User: The target is the SbtR-like C-terminal domain-containing transcriptional regulator from Nonomuraea solani.

Target sequence: MLGMLDELMGTATALLTADDPGVALRRFMTAGVEIFCRDRAFCEVVGRPSVQHPQVRDAIDRLCDVVETLTARAREQGAVRPELTGTDVVLLMSGIQHTAAPLLAAEPQAWRRYLELVFDGLTTRSGRVLPYPPPGRVPLTEPASR

Starting minibinder: SNELEDELEEIARDLFDAFAEMIEEAEEKFEESKEGGEDAEEEYEEDLEDIYAQMAFLFSFVFLLFAAVA

A model of the two together, with the target as the first chain:
């Protein structure tokens, strides 16, 4: 717990010095995926009773709104493709964790490869528009069954 | 930026209140079932671990977003 807070403080300091919304978004995604991958307990939070507590569910939805605003700032600067949404960002971060999870015991940094592939996909090289619309906000987990 | 910071502060306060309520509910559940002995105590400890893991995750996420929008 305390070692994790020290790392968060260092990451937050780097984010605070970023004036570029595209850099800020990418650093946020990096720090978030690192947290998701580092502690299995963090990854399990989404599927826990917190989804059942209305105030926690509301807070998660509002946090997703903040991620959308961060993403929109990157879009306004042209740092990411114009069709990218905050929901896309959250889903991609979760997807990287799930993709990397079976590898992490042997290769703790494996998630970085897939994050870099995602980063390349956040920009358009030819003006191509993605052929599928972004998803609406989707519940991140099903209610836990006992 | 100030609007997002204010929103994140409000989210943090609402999360703090929600987790305080969840801890209180876990304590009441334990008090009602502590005749169950070690089973009730083990369940209470698991409930608290789950609550604290949620707290650590969500406050870390709030903190990272706060840094990103400041």
């Amino acid at each position: 717990m305390l070692g994790m807070l020290d790392e968060l403080m260092g990451t937050a300091t780097a984010l605070l010095t970023a004036d570029d919304p595209g850099v800020a978004l990418r650093r946020f995604m990096t720090a978030g995926v690192e947290i998701f991958c580092r502690d299995r307990a963090f990854c399990e939070v989404v599927g826990r009773p917190s989804v059942q507590h209305p105030q926690v569910r509301d807070a998660i939805d509002r946090l997703c709104d903040v991620v959308e605003t961060l993403t929109a700032r990157a879009r306004e600067q042209g740092a990411v493709r114009p069709e990218l949404t905050g929901t896309d960002v959250v889903l991609l971060m979760s997807g990287i964790q799930h993709t990397a999870a079976p590898l992490l015991a042997a290769e703790p940094q494996a998630w970085r490869r897939y994050l870099e592939l995602v980063f390349d996909g956040l920009t358009t090289r030819s003006g191509r528009v993605l052929p599928y619309p972004p998803p609406g906000r989707v519940p991140l987990t099903e209610p836990a069954s006992r | 930026s100030n609007e997002l910071e204010d929103e994140l502060e409000e989210i943090a306060r609402d999360l703090f209140d929600a987790f305080a309520e969840m801890i209180e509910e876990a304590e009441e559940k334990f008090e009602e079932s502590k005749e169950g002995g070690e089973d009730a105590e083990e369940e209470y400890e698991e409930d608290l671990e789950d609550i604290y893991a949620q707290m650590a995750f969500l406050f870390s996420f709030v903190f990272l977003l706060f840094a990103a929008v400041a």

Expert: Every structure and outcome here comes from computed predictions of the interface, not from measured affinities.

User: The binder's D50 lies against the target's R48 and forms a salt bridge with it. True or false: D50K is predicted to outperform the starting design, our baseline.

Expert: False, the two are predicted to tie, so the baseline stays. K50 finds no lasting contact with the target. Reversing the charge at so little cost suggests that this salt bridge contributes little.

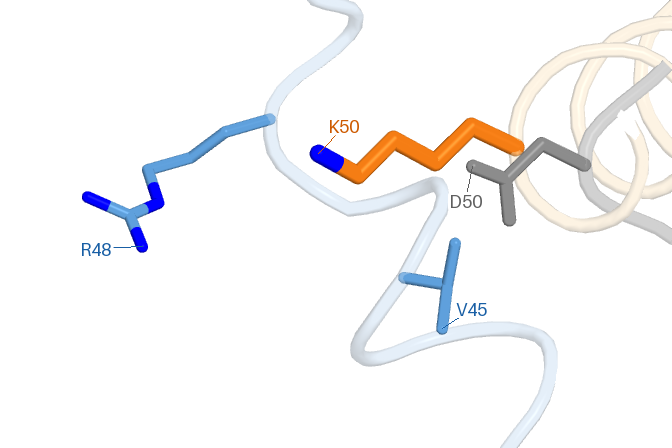
D50K beside target V45 and R48, with the old side chain gray, the new one orange and target residues blue. Throughout, dashed lines are the polar contacts of just the one model drawn; some don't hold up in repeat predictions, and the text doesn't count them.

User: Binder I11 nestles against target A59, R62 and L63. Is complex formation predicted to be favoured or disfavoured by I11L?

Expert: Disfavoured, so I11 stays. L11 touches the same residues, but binder F61 loses target V67, while binder M22 and L64 gain target V56 and L15, respectively. Leucine is just as large but branches farther from the backbone, so shape probably matters here.

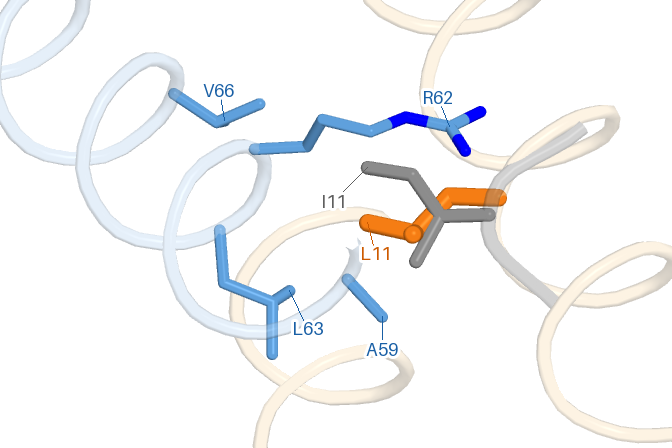
I11L with target A59, R62, L63 and V66.

User: Binder L15 rests on target V56 and A59, and binder M22 on target H53. With L15A and M22Q together, is modelled binding tighter or looser?

Expert: Looser, and the pair is dropped. Q22 still meets H53, but A15 only grazes A59. On the binder's second helix, A56, F57 and L58 lose target F42, F36 and I60, respectively. Removing leucine's hydrophobic bulk may unsettle the interface, though the two mutations cannot be judged separately.

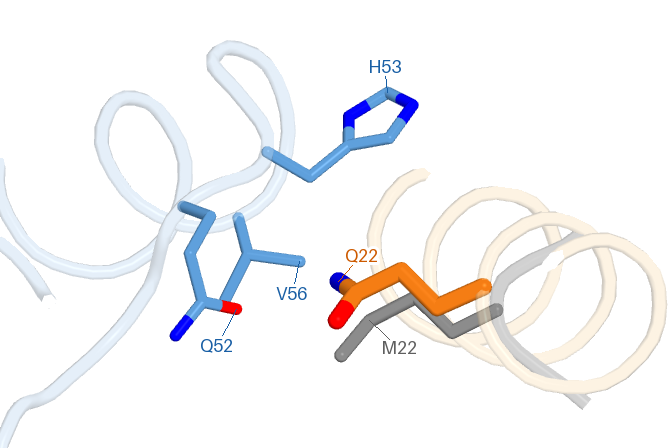
M22Q with target Q52, H53 and V56.

User: Hypothetically, would I11W, putting tryptophan where isoleucine meets target A59, R62 and L63, make the binder worse or better?

Expert: Far worse, by prediction, and it is discarded. The mutant cannot be placed on the target with confidence, so there are no new contacts to read. The large indole ring probably does not fit against the target's helix here.

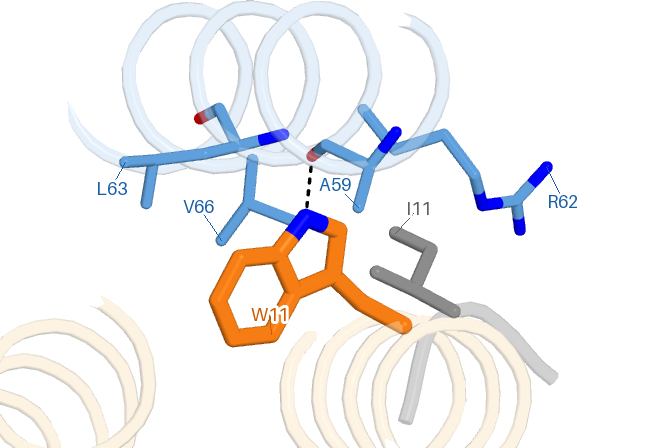
I11W with target A59, R62, L63 and V66.

User: Binder L58 leans on target I60. Does L58F do anything to predicted binding?

Expert: Not really, it is neutral, and L58 stays. F58 keeps I60 and adds target V56, while binder M22 and L64 pick up target S50 and L15. There seems to be room for a ring, but the extra contact brings no clear benefit.

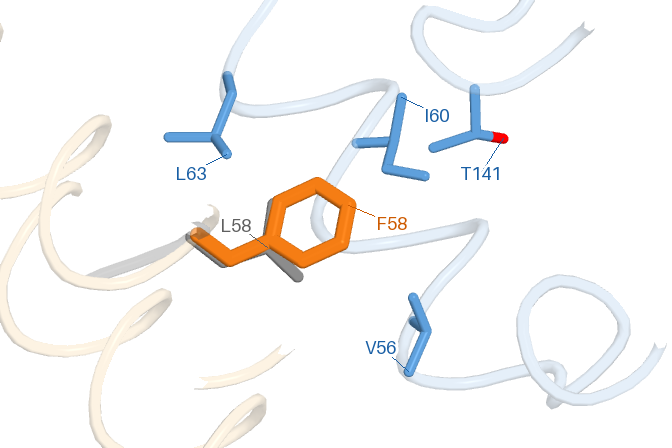
L58F with target V56, I60, L63 and T141.

User: Binder Q54 sits against target V45 and hydrogen-bonds to target S50. True or false: Q54D is expected to outperform the baseline.

Expert: True, it is predicted to outperform it and becomes the baseline. D54 keeps the S50 hydrogen bond and gives up V45. Elsewhere, binder A56 loses target F42, and binder D14 comes near the like-charged target D58. These contacts do not explain the gain. An acid may suit the nearby target R48, but that is only an inference.

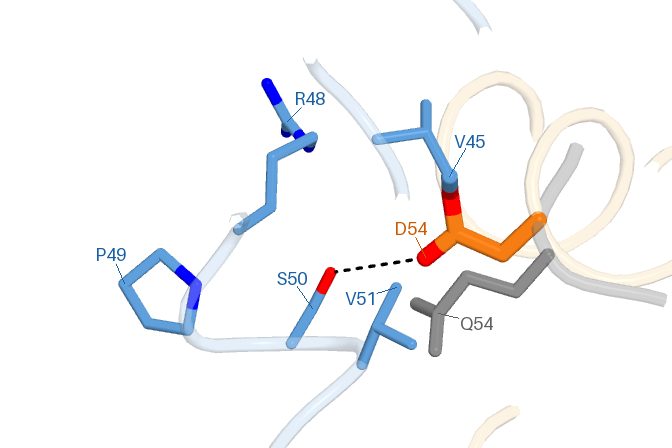
Q54D with target V45, R48, P49, S50 and V51.

User: Binder D54 now holds that hydrogen bond to target S50. Do the predictions have D54Y favouring or disfavouring the complex?

Expert: Neither; predicted formation is about the same, so D54 stays. Y54 trades the hydrogen bond for packing against target F42, V46, V51 and V56. Other contacts shift too: binder M22 gains target V51, while binder F61 loses target V67. Apparently this position can work through either polar bonding or hydrophobic packing, so a negative charge is not essential.

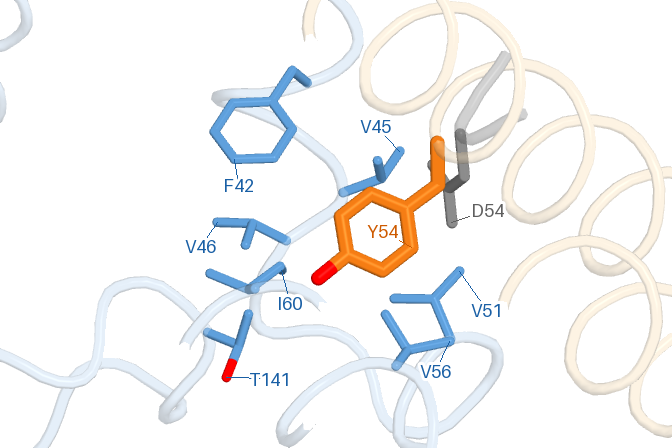
D54Y with target F42, V45, V46, V51, V56, I60 and T141.

User: Binder E7 forms a salt bridge with target R62, and binder L65 fits against target F28, L63, V66 and V67. Do E7D and L65M together tighten or loosen predicted binding?

Expert: They loosen it greatly and are not kept. The shorter D7 hardly reaches R62, although binder E10 now touches that arginine. M65 keeps F28, L63 and V66 but loses V67, as does binder F61. A lost salt bridge and poorer hydrophobic packing could both contribute.

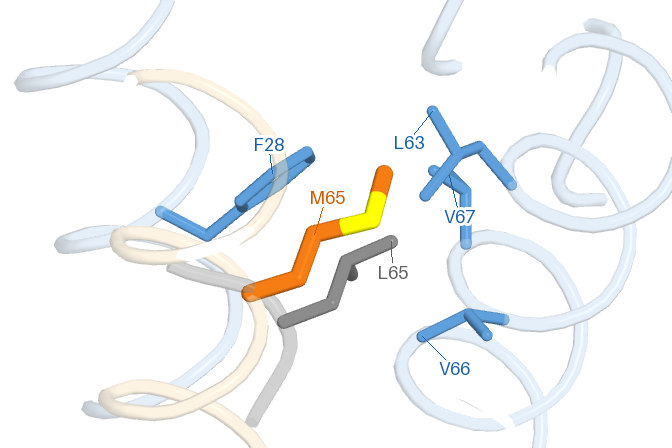
L65M with target F28, L63, V66 and V67.

User: Binder I11 contacts target A59, R62 and L63, while binder V69 just brushes target V66 and R73. Would I11D with V69D be worse or better?

Expert: Much worse in the predictions, so both are dropped. No reliable bound arrangement emerges. Despite the nearby arginines, burying an acid against A59 and L63 is probably costly, though V69D may share the blame.

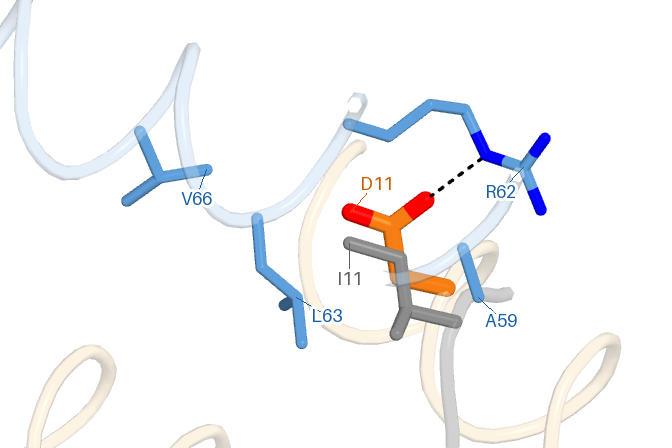
I11D with target A59, R62, L63 and V66.

User: Does L58K, replacing the binder leucine that rests on target I60, affect computed binding at all?

Expert: Yes, it weakens predicted binding, and L58 stays. K58 touches target V56 and I60, just as phenylalanine does. Since phenylalanine is tolerated, the likely problem is placing a charge beside these nonpolar side chains.

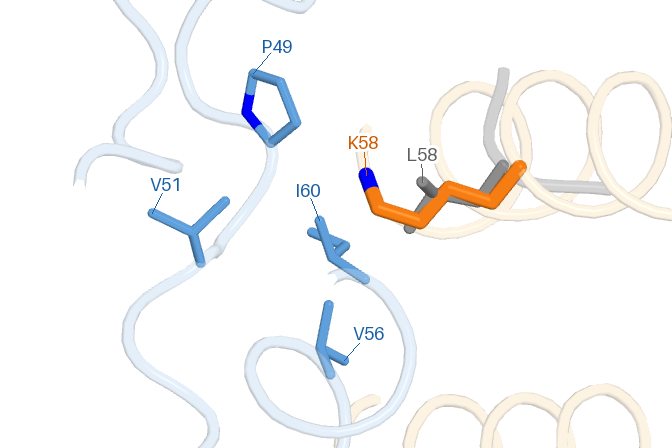
L58K with target P49, V51, V56 and I60.

User: True or false: I11V, trimming the binder side chain that meets target A59, R62 and L63, is predicted to beat the baseline.

Expert: False, they come out about level, and I11 is kept. V11 preserves the same contacts. Valine and isoleucine both branch at the beta carbon, unlike leucine and tryptophan, which suggests that this spot prefers a compact, beta-branched hydrophobic residue.

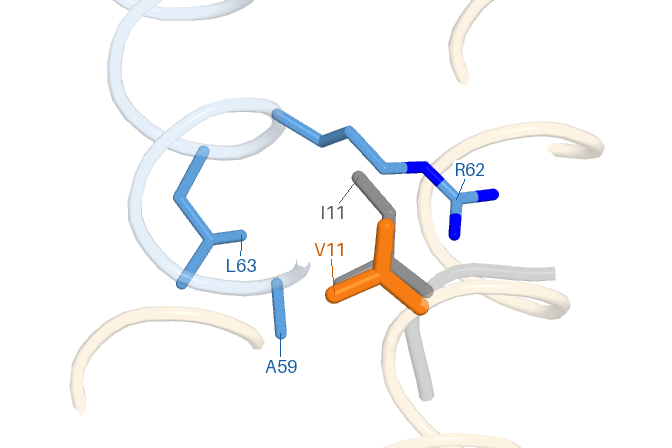
I11V with target A59, R62 and L63.

User: Binder D17 skims target Q55, and binder A53 has no consistent target contact in the baseline. Is the modelled complex favoured or disfavoured by D17S with A53P?

Expert: Neither, so the baseline is unchanged. S17 still skims Q55, P53 lightly touches target R40, and binder D50 gains a backbone hydrogen bond with target R48. Both positions seem peripheral. Proline often disrupts a helix, yet it carries no evident penalty in this mutant.

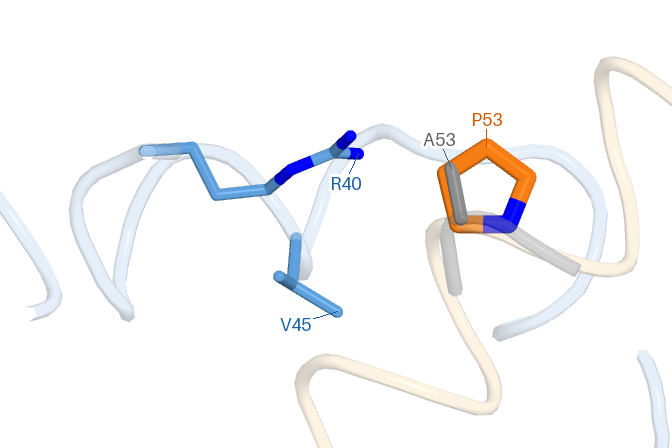
A53P with target R40 and V45.

User: Binder E7 and D14 each form a salt bridge with target R62, and D14 also lies near the like-charged target D58. With E7D and D14S, is expected binding tighter or looser?

Expert: Looser, and neither is carried forward. D7 only grazes R62, and S14 makes glancing contact with R62 and target Q55. Losing the salt bridges probably outweighs any relief from repulsion by D58. Both mutants containing E7D fare worse, but neither tests it alone.

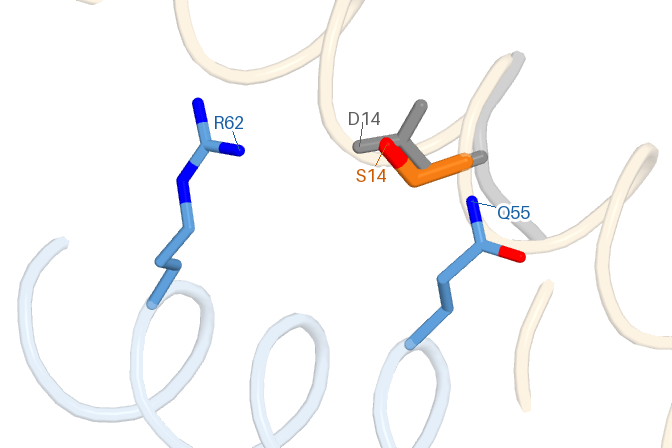
D14S with target Q55 and R62.

User: Binder L4 lies on target T69, and binder L15 on target V56 and A59. Hypothetically, would L4F with L15F make binding worse or better?

Expert: Predicted binding is far worse, so both leucines stay. F4 still meets T69, while F15 keeps V56 and A59 and extends to target I60 and L63. The added contact may reflect crowding rather than a good fit, although either ring could be responsible.

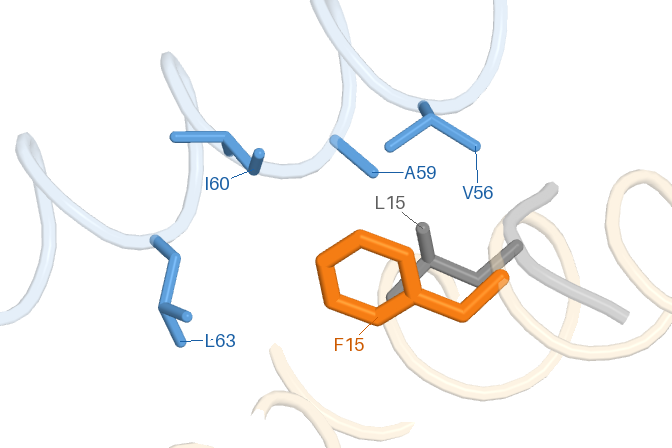
L15F with target V56, A59, I60 and L63.

User: Binder F30 makes no sustained target contact, while binder L64 touches target L8, T11, F28, A31 and I35. Do F30Y and L64I together do anything to predicted binding?

Expert: Yes, they strengthen it in the predictions, and this mutant becomes the baseline, with D54 retained. Y30 also stays clear of the target. I64 keeps F28, A31 and I35 but leaves L8 and T11. Binder S60 gains target I35, while binder F63 loses target L8 and binder A67 loses target A12 and L15. The second helix may sit better with less contact near the target's N-terminus, but a contribution from Y30 cannot be excluded.

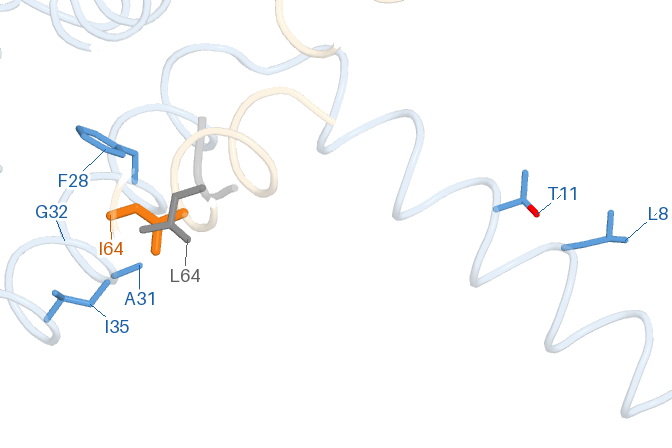
L64I with target L8, T11, F28, A31, G32 and I35.

User: In this baseline, binder L4 lies against target T69 and R73. True or false: L4G is predicted to outperform it.

Expert: False, it is predicted to underperform, so L4 stays. G4 has no lasting target contact, and although binder A68 gains target L70, that does not compensate. Glycine removes the packing side chain and may also fray the start of the helix.

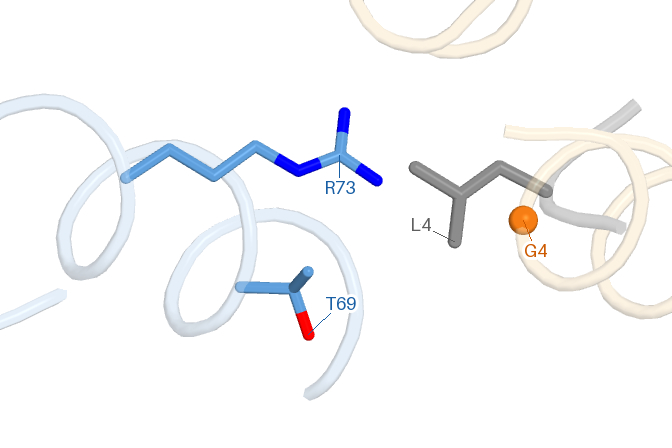
L4G with target T69 and R73.

User: Which design is best overall?

Expert: It carries F30Y, Q54D and L64I, and is predicted to bind far better than the start, with a confidently modelled interface. In this complex, binder D54 forms salt bridges with target R40 and R48 alongside its hydrogen bond to target S50.

Final sequence: SNELEDELEEIARDLFDAFAEMIEEAEEKYEESKEGGEDAEEEYEEDLEDIYADMAFLFSFVFILFAAVA

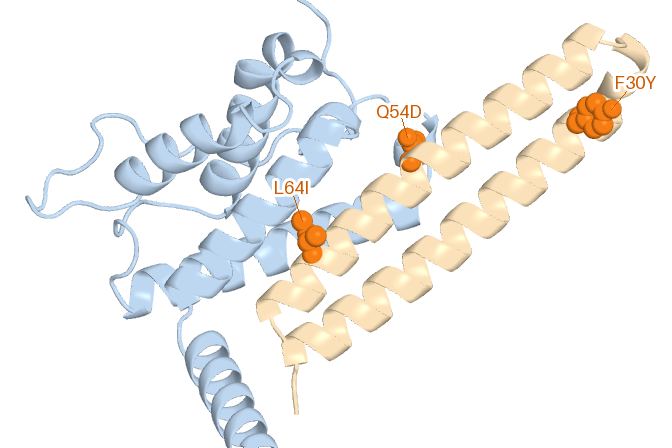
The whole final complex, with the target pale blue, the binder pale orange and side chains that differ from the start as orange spheres.

User: What does this target want from a binder?

Expert: The predictions favor closely fitting hydrophobic side chains, edged by acids facing the target's arginines.

On the binder's first helix, they favor isoleucine or valine at 11, against target A59, R62 and L63. Leucine is the best-supported choice at 4, against target T69 and R73, and at 15, against target V56 and A59. Binder E7, E10 and D14 form salt bridges with target R62.

On the second helix, binder F57, F61, I64 and L65 cover the hydrophobic surface around target F28, I35, F36, F42, L63 and V67. The rings at 57 and 61 are untested, and I64 is supported only together with Y30. Position 58 takes leucine or phenylalanine, and 54 takes aspartate or tyrosine. Binder positions 17, 50 and 53 look tolerant.

The predictions argue against leucine or tryptophan at 11, lysine at 58 and glycine at 4. Less certainly, since these mutations come in pairs, they also discourage acids at 11 and 69, phenylalanine at 4 and 15, alanine at 15, methionine at 65, and shortening or removing the acids that reach target R62.